Researcher: The target is the UPF0102 protein BJ992_001820 from the Terrabacteria group, possibly just one domain of it. The binder is an antibody Fv.

Target sequence: MAEIHELGKHGERLAVDFLTAAGLKILERNWRCDGGEIDILASEGSVLVVVEVKTRSGRSHGTAFESVTRAKFGRLRALAGKWLSTQSRWFSAIRIDVVAIERFAGEFVLRHERGVS

Starting heavy chain (HC, VH) and light chain (LC, VL): VH: DVQLQESGPSLVKPSQTLSLTCSVTGDPKNTNFWSWIRKFPGNRLEYMGYVFKSGFTGYNPSLKSRISITRDTSKNQYYLDLNSVTTEDTATYYCANPNLDYWGQGTLVTVSA VL: DIVLTQSPATLSVTPGNSVSLSCRASQSIGTSLHWYQQKSHESPRLLIKFASQLVSGIPSRFSGSGSGTDFTLSINSVETEDFGMYFCQQHLVLLYTFGGGTKLEIK

Predicted starting complex, target first:
Amino acid sequence: MAEIHELGKHGERLAVDFLTAAGLKILERNWRCDGGEIDILASEGSVLVVVEVKTRSGRSHGTAFESVTRAKFGRLRALAGKWLSTQSRWFSAIRIDVVAIERFAGEFVLRHERGVS
Amino acid sequence: DVQLQESGPSLVKPSQTLSLTCSVTGDPKNTNFWSWIRKFPGNRLEYMGYVFKSGFTGYNPSLKSRISITRDTSKNQYYLDLNSVTTEDTATYYCANPNLDYWGQGTLVTVSA
Amino acid sequence: DIVLTQSPATLSVTPGNSVSLSCRASQSIGTSLHWYQQKSHESPRLLIKFASQLVSGIPSRFSGSGSGTDFTLSINSVETEDFGMYFCQQHLVLLYTFGGGTKLEIK
């Protein structure tokens, strides 16, 4: 219980730290509007990058990380459009990335999938 | 420009602990994790592990019982300890940034009786 | 547990000729593969990031291709300064892994 909650906090912080080190510039964290939420908005050059963060703790049921569904991609893309409507900055494209973090046997496994849609 | 420099002993006896320091300067991005990699005499590279400034670590399973990577963020220094070394730990040891596009110049450590 | 297998282990080439080096991943890594060159007494030098993106300052005779499990580094018209070790590295999962290397040497 407490470990799962702490993994979620650490997972998001690790994702931000990893993405920043990879050269992405973080623009928003946990951005919300009436249509939903984006975990991380970032830029890589002129590309707007929407990042979905997934975290798991332990091997309680052998569950693999689930792929982001096509419906979720559609929602994330629409949310990015709404965020863009509040911005004066130009972006050449929208890209959706996934950062998956799993704590397993006392270790962290971090996966960064670029352009999943 | 970021500068990475490995330091420590060049000769260690079997069964002792190998201890190395990575000193980082010129890091305006305040990079938040660093890696240790080694190259064996046969030119094989091995990613040993990493440490985040927050203290999170990850270790190569082949080294897990012997390796410890720590940091002193006030000095911007990152430390590698490898316990119970054997001659098979003879290698050039590097520290590197997260993307592995900046590496220190490396320090050769020989494990010999 | 992503294993990278590089082939051949050694590649002999006459300067001026072109070569291709292979890296195969044990599971799909998309395009999250980097290529490094390491000459004697030097630190590894990043050549290609994300399978095909040439790093600034690297000569255009180097190129990379592939996705999924099969990746190729190509050197068009090898020059004498190109001899040395070449490594692939997966950048999908931290802890990163390296291939066993290909030694490029003069024929």

How does this design sit?

Modeller: All structures and outcomes here are model predictions, untested by experiment. Numbering is sequential along each chain, and residues without HC or LC are the target's.

The HC loops cover a target helix. HC F33, F52 and P98 lie against L14, D17, F18 and A21, and HC F56 bridges H10, L14 and F108. HC N32 and N99 hydrogen-bond to the backbone of D17 and A21, respectively. Along a target strand, LC L92 and L94 pair backbone to backbone with H112 and L110, while LC V93 rests against R111 and LC F50 against R114.

Researcher: Does L to Q at LC position 94 weaken or strengthen the grip?

Modeller: It greatly weakens the predicted grip. The leucine's backbone bonds to L110, whereas the glutamine variant has no reliable placement. Glutamine can offer the same backbone bond, so the nonpolar side chain probably matters too. The starting design remains the reference, our best so far.

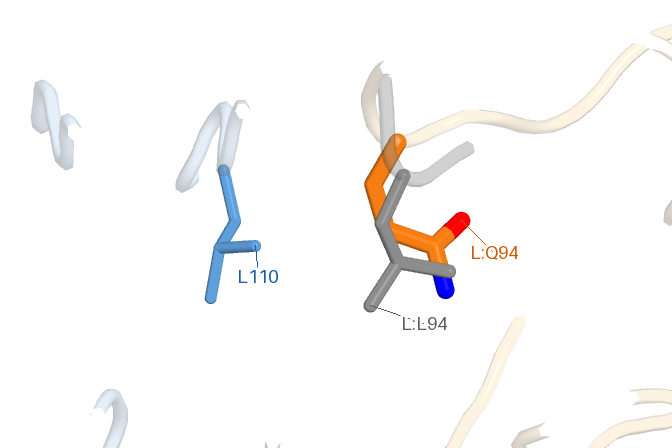
L to Q at LC position 94, overlaid on the earlier pose near L110, with the old side chain gray, the new orange and the target blue. Each close-up shows one of several predicted models, with close polar atoms joined by dashes; only those that persist from model to model count as bonds in the text.

Researcher: Tighter or looser binding after N to M at HC position 99?

Modeller: Neither, really, in the prediction. This CDR-H3 asparagine bonds to the A21 backbone and leans on A22, while methionine only grazes A22. That bond seems dispensable at this stage, and the reference stands.

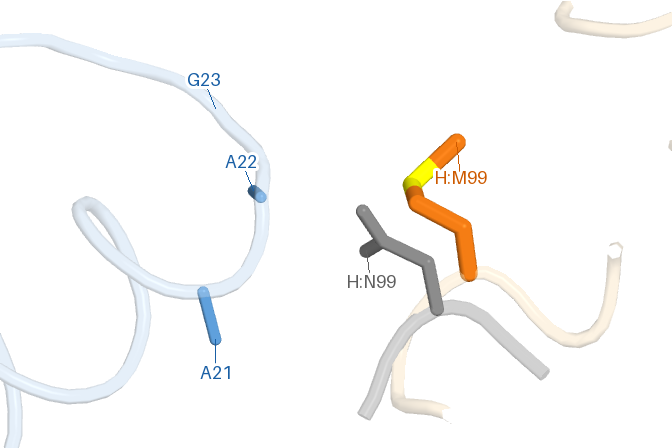
N to M at HC position 99, with A21, A22 and G23.

Researcher: Is H to R at LC position 91 beneficial for engaging the target?

Modeller: Yes, it is predicted to help, and it joins the reference. The CDR-L3 histidine has no lasting contact, and arginine merely brushes H112. HC F52 gains contact with F18, however, so the benefit may be indirect.

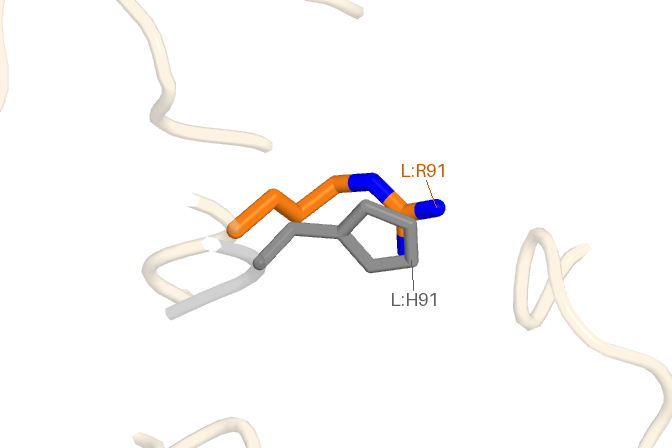
H to R at LC position 91, with no target residue near enough to draw.

Researcher: What would you expect from Y to S at HC position 59 together with P to W at HC position 98?

Modeller: Probably stronger binding, and both are carried forward. Serine hydrogen-bonds to E107, which tyrosine only skims. Tryptophan covers F18, A21 and A22, where proline reaches just A21, plausibly burying more nonpolar helix surface.

HC S54 also gains a bond to D17, and HC F56 meets R13. Packing is lost between HC N32 and D17, HC F33 and F18, and HC N99 and A22. Neither mutation can take the credit alone.

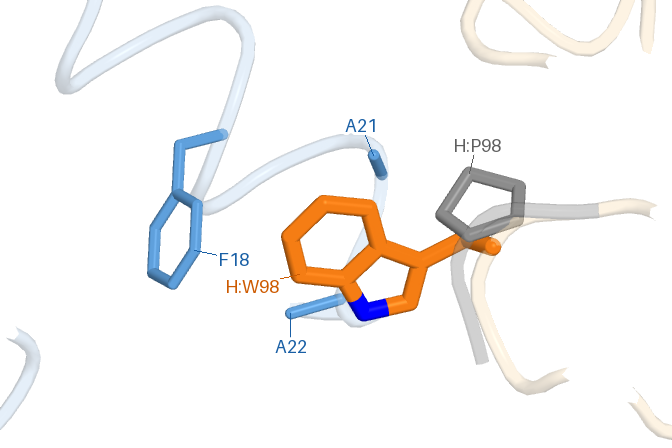
P to W at HC position 98, with F18, A21 and A22.

Researcher: Is complex formation favoured or disfavoured by N to I at HC position 99?

Modeller: Strongly disfavoured in the model, so asparagine stays. It has no persistent contact in this reference, and isoleucine hardly reaches A22, but HC N32 loses its bond to the D17 backbone. Since methionine is tolerated earlier, branching near the loop's backbone may be the trouble.

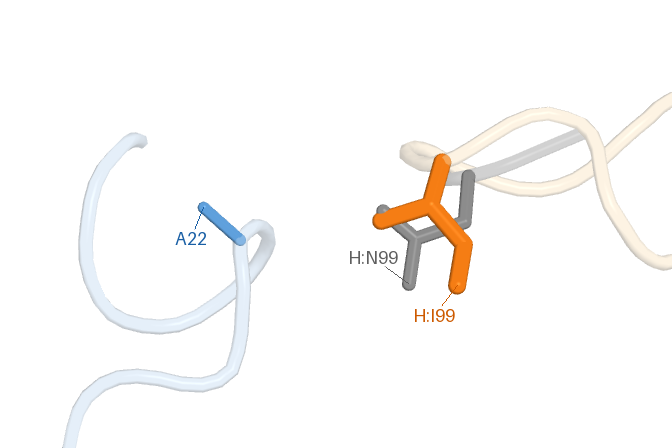
N to I at HC position 99, with A22.

Researcher: Does Q to E at LC position 53 change the grip?

Modeller: The predicted grip is essentially unchanged, as is the reference. Glutamate forms a salt bridge with R114, where the CDR-L2 glutamine has no stable partner. Shedding water from both charges may cancel the gain.

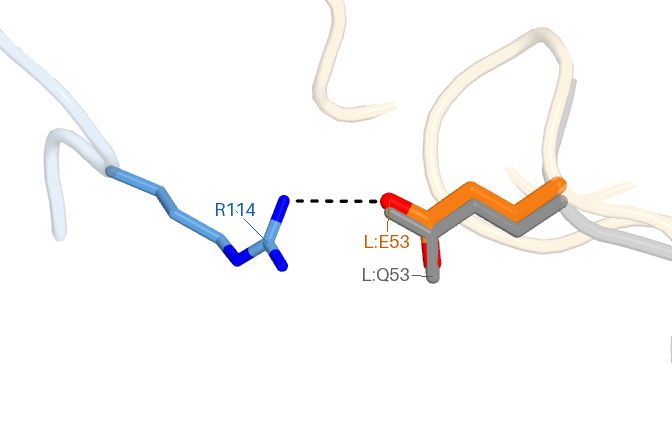
Q to E at LC position 53, with R114.

Researcher: Tighter or looser after K to G at HC position 53?

Modeller: Looser, as modelled, so lysine stays. Neither residue holds the target, yet HC N32 loses its D17 bond and HC F56 leaves R13. Glycine's flexibility may unsettle CDR-H2 and its neighbours.

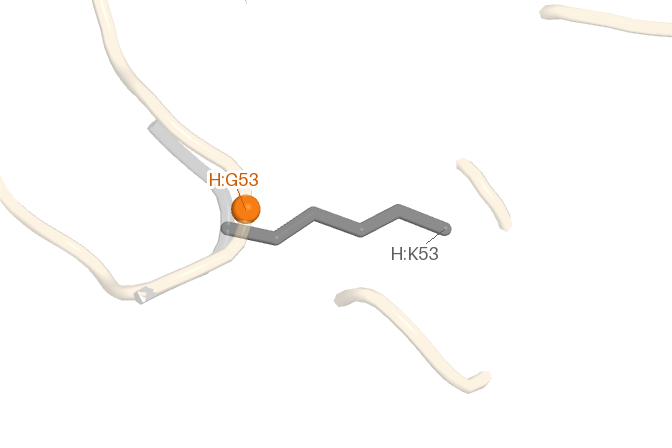
K to G at HC position 53, with no target residue near enough to draw.

Researcher: Can W to M at HC position 98 be regarded as beneficial?

Modeller: Yes, predicted binding improves, and methionine enters the reference. It covers F18, A21 and A22 just as tryptophan does. HC N99 now nestles against A22 and bonds to its backbone, although HC S54 releases D17 and HC F56 releases R13. A slimmer, flexible side chain may let the loop settle closer.

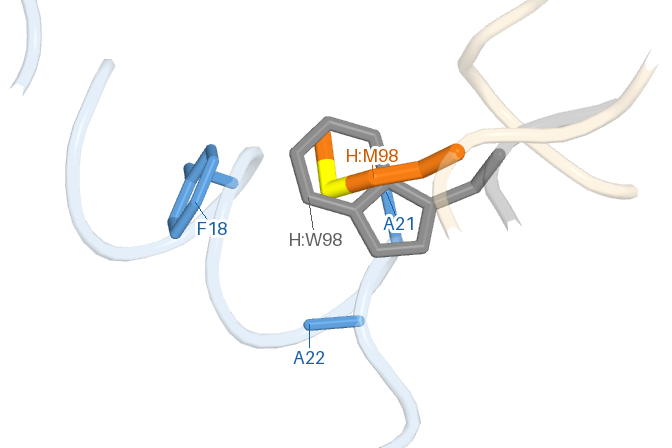
W to M at HC position 98, with F18, A21 and A22.

Researcher: What should F to R at HC position 56 do to binding?

Modeller: The model expects it to weaken, so phenylalanine stays. Both side chains lie against L14 and F108, but that nonpolar patch probably suits an aromatic ring better than a charged group.

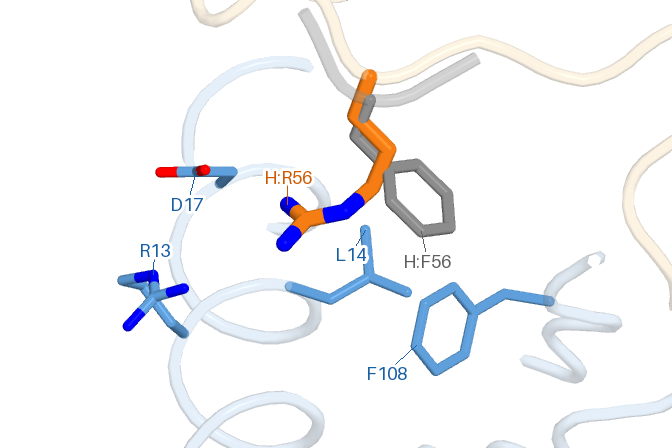
F to R at HC position 56, with R13, L14, D17 and F108.

Researcher: Is the complex favoured by F to L at HC position 52 plus N to T at HC position 99?

Modeller: It is predicted to be strongly disfavoured, and neither is kept. Leucine retains L14 and D17 but misses F18, giving up contact between aromatic rings. Threonine still meets A22 but lacks the bond to its backbone. Either loss could be responsible.

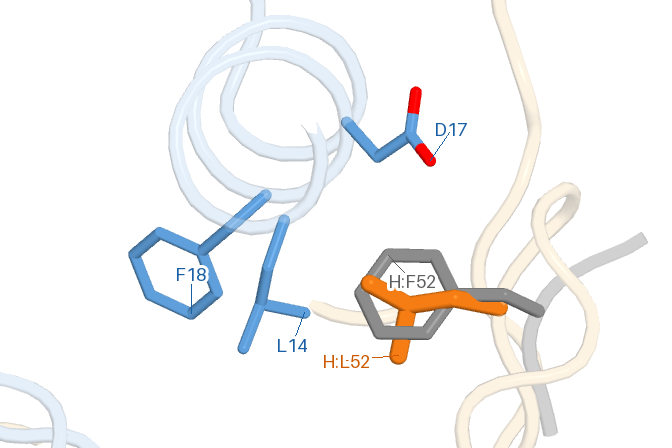
F to L at HC position 52, with L14, D17 and F18.

Researcher: Does V to P at LC position 93 strengthen or weaken the grip?

Modeller: It sharply weakens the computed grip, so valine stays. Valine rests against R111, and with proline the model cannot settle on a binding mode. Proline's rigid ring probably distorts the stretch where LC L92 and L94 pair with the target strand.

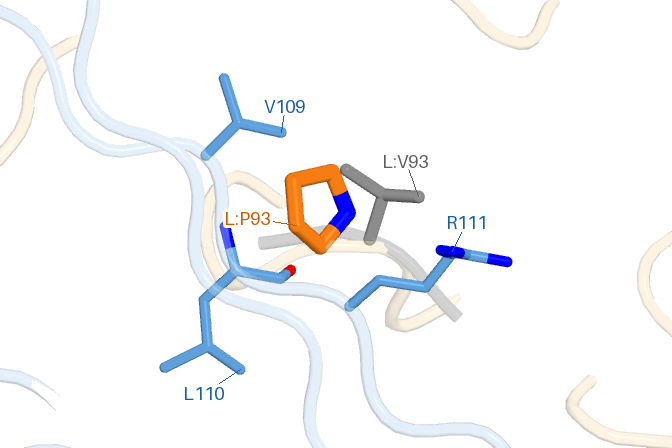
V to P at LC position 93, overlaid on the earlier pose with V109, L110 and R111.

Researcher: Tighter or looser with R to T at LC position 91?

Modeller: Neither, by prediction, and the reference keeps arginine. It lightly touches F18, A22 and H112, and threonine only H112. The earlier gain may therefore owe more to removing histidine than to adding a charge.

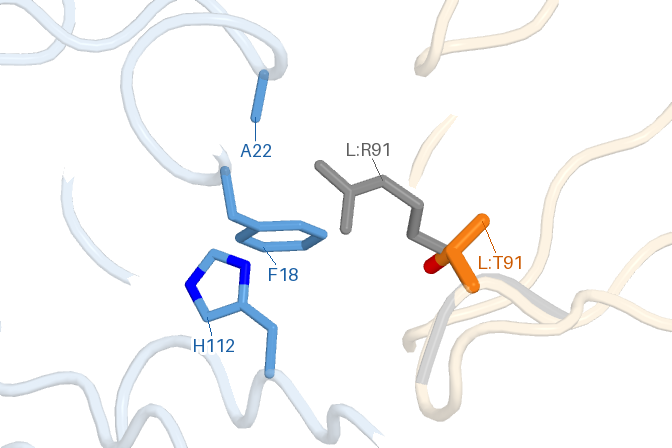
R to T at LC position 91, with F18, A22 and H112.

Researcher: Is S to F at LC position 32 beneficial?

Modeller: No, it is predicted to be highly detrimental, and serine stays. This CDR-L1 residue just skims H112, while the phenylalanine variant cannot be placed with confidence. There may be no room for a ring beside the strand.

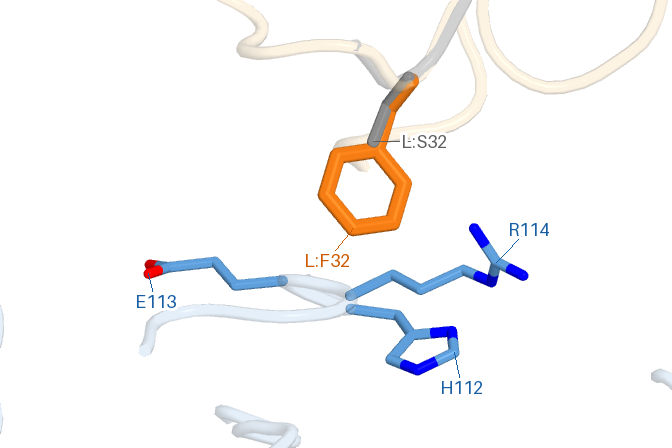
S to F at LC position 32, overlaid on the earlier pose with H112, E113 and R114.

Researcher: What do you expect from F to G at HC position 56 with Q to Y at LC position 53?

Modeller: Probably much weaker binding, so the reference holds. The modelled arrangement becomes too uncertain to read new contacts. Glycine removes the ring covering L14 and F108, while tyrosine adds bulk where glutamine grazes R114. The lost ring is a plausible cause, but the two effects cannot be separated.

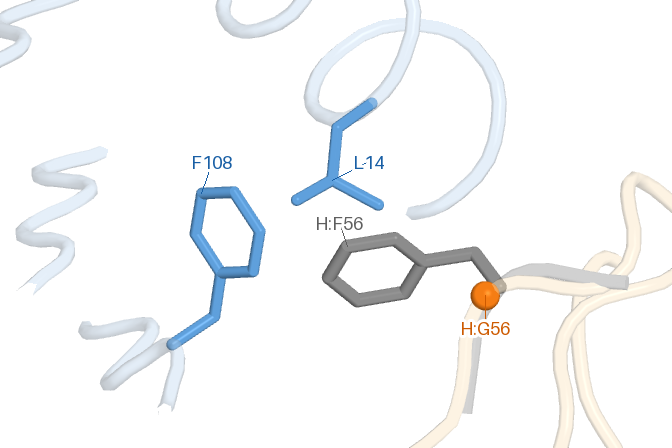
F to G at HC position 56, overlaid on the earlier pose with L14 and F108.

Researcher: Is complex formation favoured or disfavoured by F to K at LC position 50?

Modeller: Heavily disfavoured, the model says, so phenylalanine stays. Its ring lies against R114. Lysine keeps that contact and gains a salt bridge to E44, but puts a positive charge beside the arginine. Repulsion and the missing ring likely outweigh the bridge.

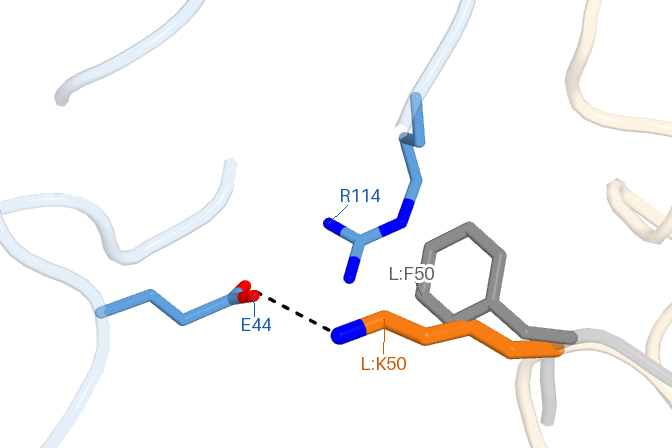
F to K at LC position 50, with E44 and R114.

Researcher: What happens to the grip with N to D at HC position 99 and F to Y at LC position 50?

Modeller: It is predicted to weaken, and neither is adopted. Tyrosine preserves the R114 contact, while aspartate loses the bond to the A22 backbone and scarcely meets that residue. Aspartate lacks asparagine's hydrogen-bond donor, making it the likelier cause, though it is not isolated here.

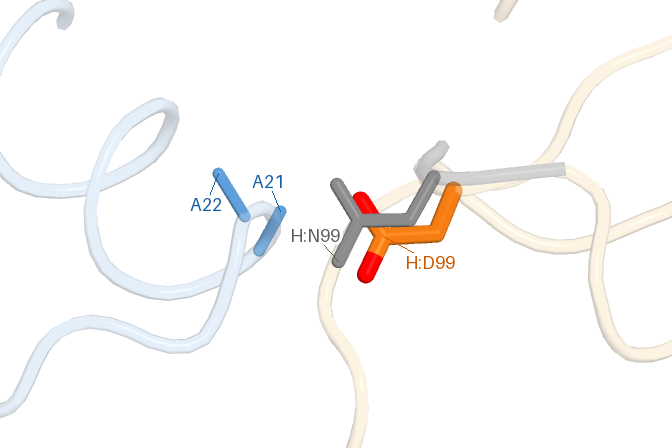
N to D at HC position 99, with A21 and A22.

Researcher: Which design is best overall?

Modeller: The one with LC R91, HC S59 and HC M98. It is predicted to bind far better than the start, with a confidently modelled interface.

Final sequences: VH: DVQLQESGPSLVKPSQTLSLTCSVTGDPKNTNFWSWIRKFPGNRLEYMGYVFKSGFTGSNPSLKSRISITRDTSKNQYYLDLNSVTTEDTATYYCANMNLDYWGQGTLVTVSA VL: DIVLTQSPATLSVTPGNSVSLSCRASQSIGTSLHWYQQKSHESPRLLIKFASQLVSGIPSRFSGSGSGTDFTLSINSVETEDFGMYFCQQRLVLLYTFGGGTKLEIK

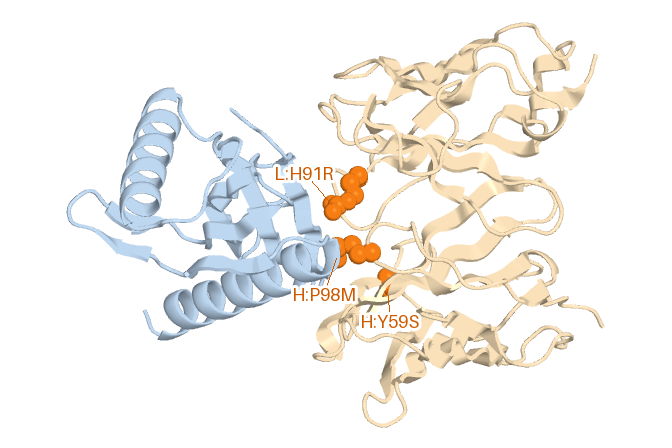
The final complex, with the target pale blue, the binder pale orange and side chains differing from the start as orange spheres.

Researcher: What does this target want from a binder?

Modeller: On the helix side, the predictions favour nonpolar cover: aromatic HC F52 over L14 and F18, HC F56 over L14 and F108, HC F33 at A21, and flexible HC M98 across F18, A21 and A22. Asparagines at HC positions 32 and 99 bond to the backbone of D17 and A22, and the framework's HC K64 forms a salt bridge with E107.

Along the strand, they favour LC L92, V93 and L94 in a stretch that pairs with the backbone of H112 and L110, with LC L94 also against F18. R114 is best met by an aromatic ring at LC position 50.

They disfavour glutamine at LC position 94, proline at LC position 93, bulk at LC position 32, glycine at HC position 53, isoleucine at HC position 99, and positive charge at HC position 56 or LC position 50. An added salt bridge alone brings no predicted gain here.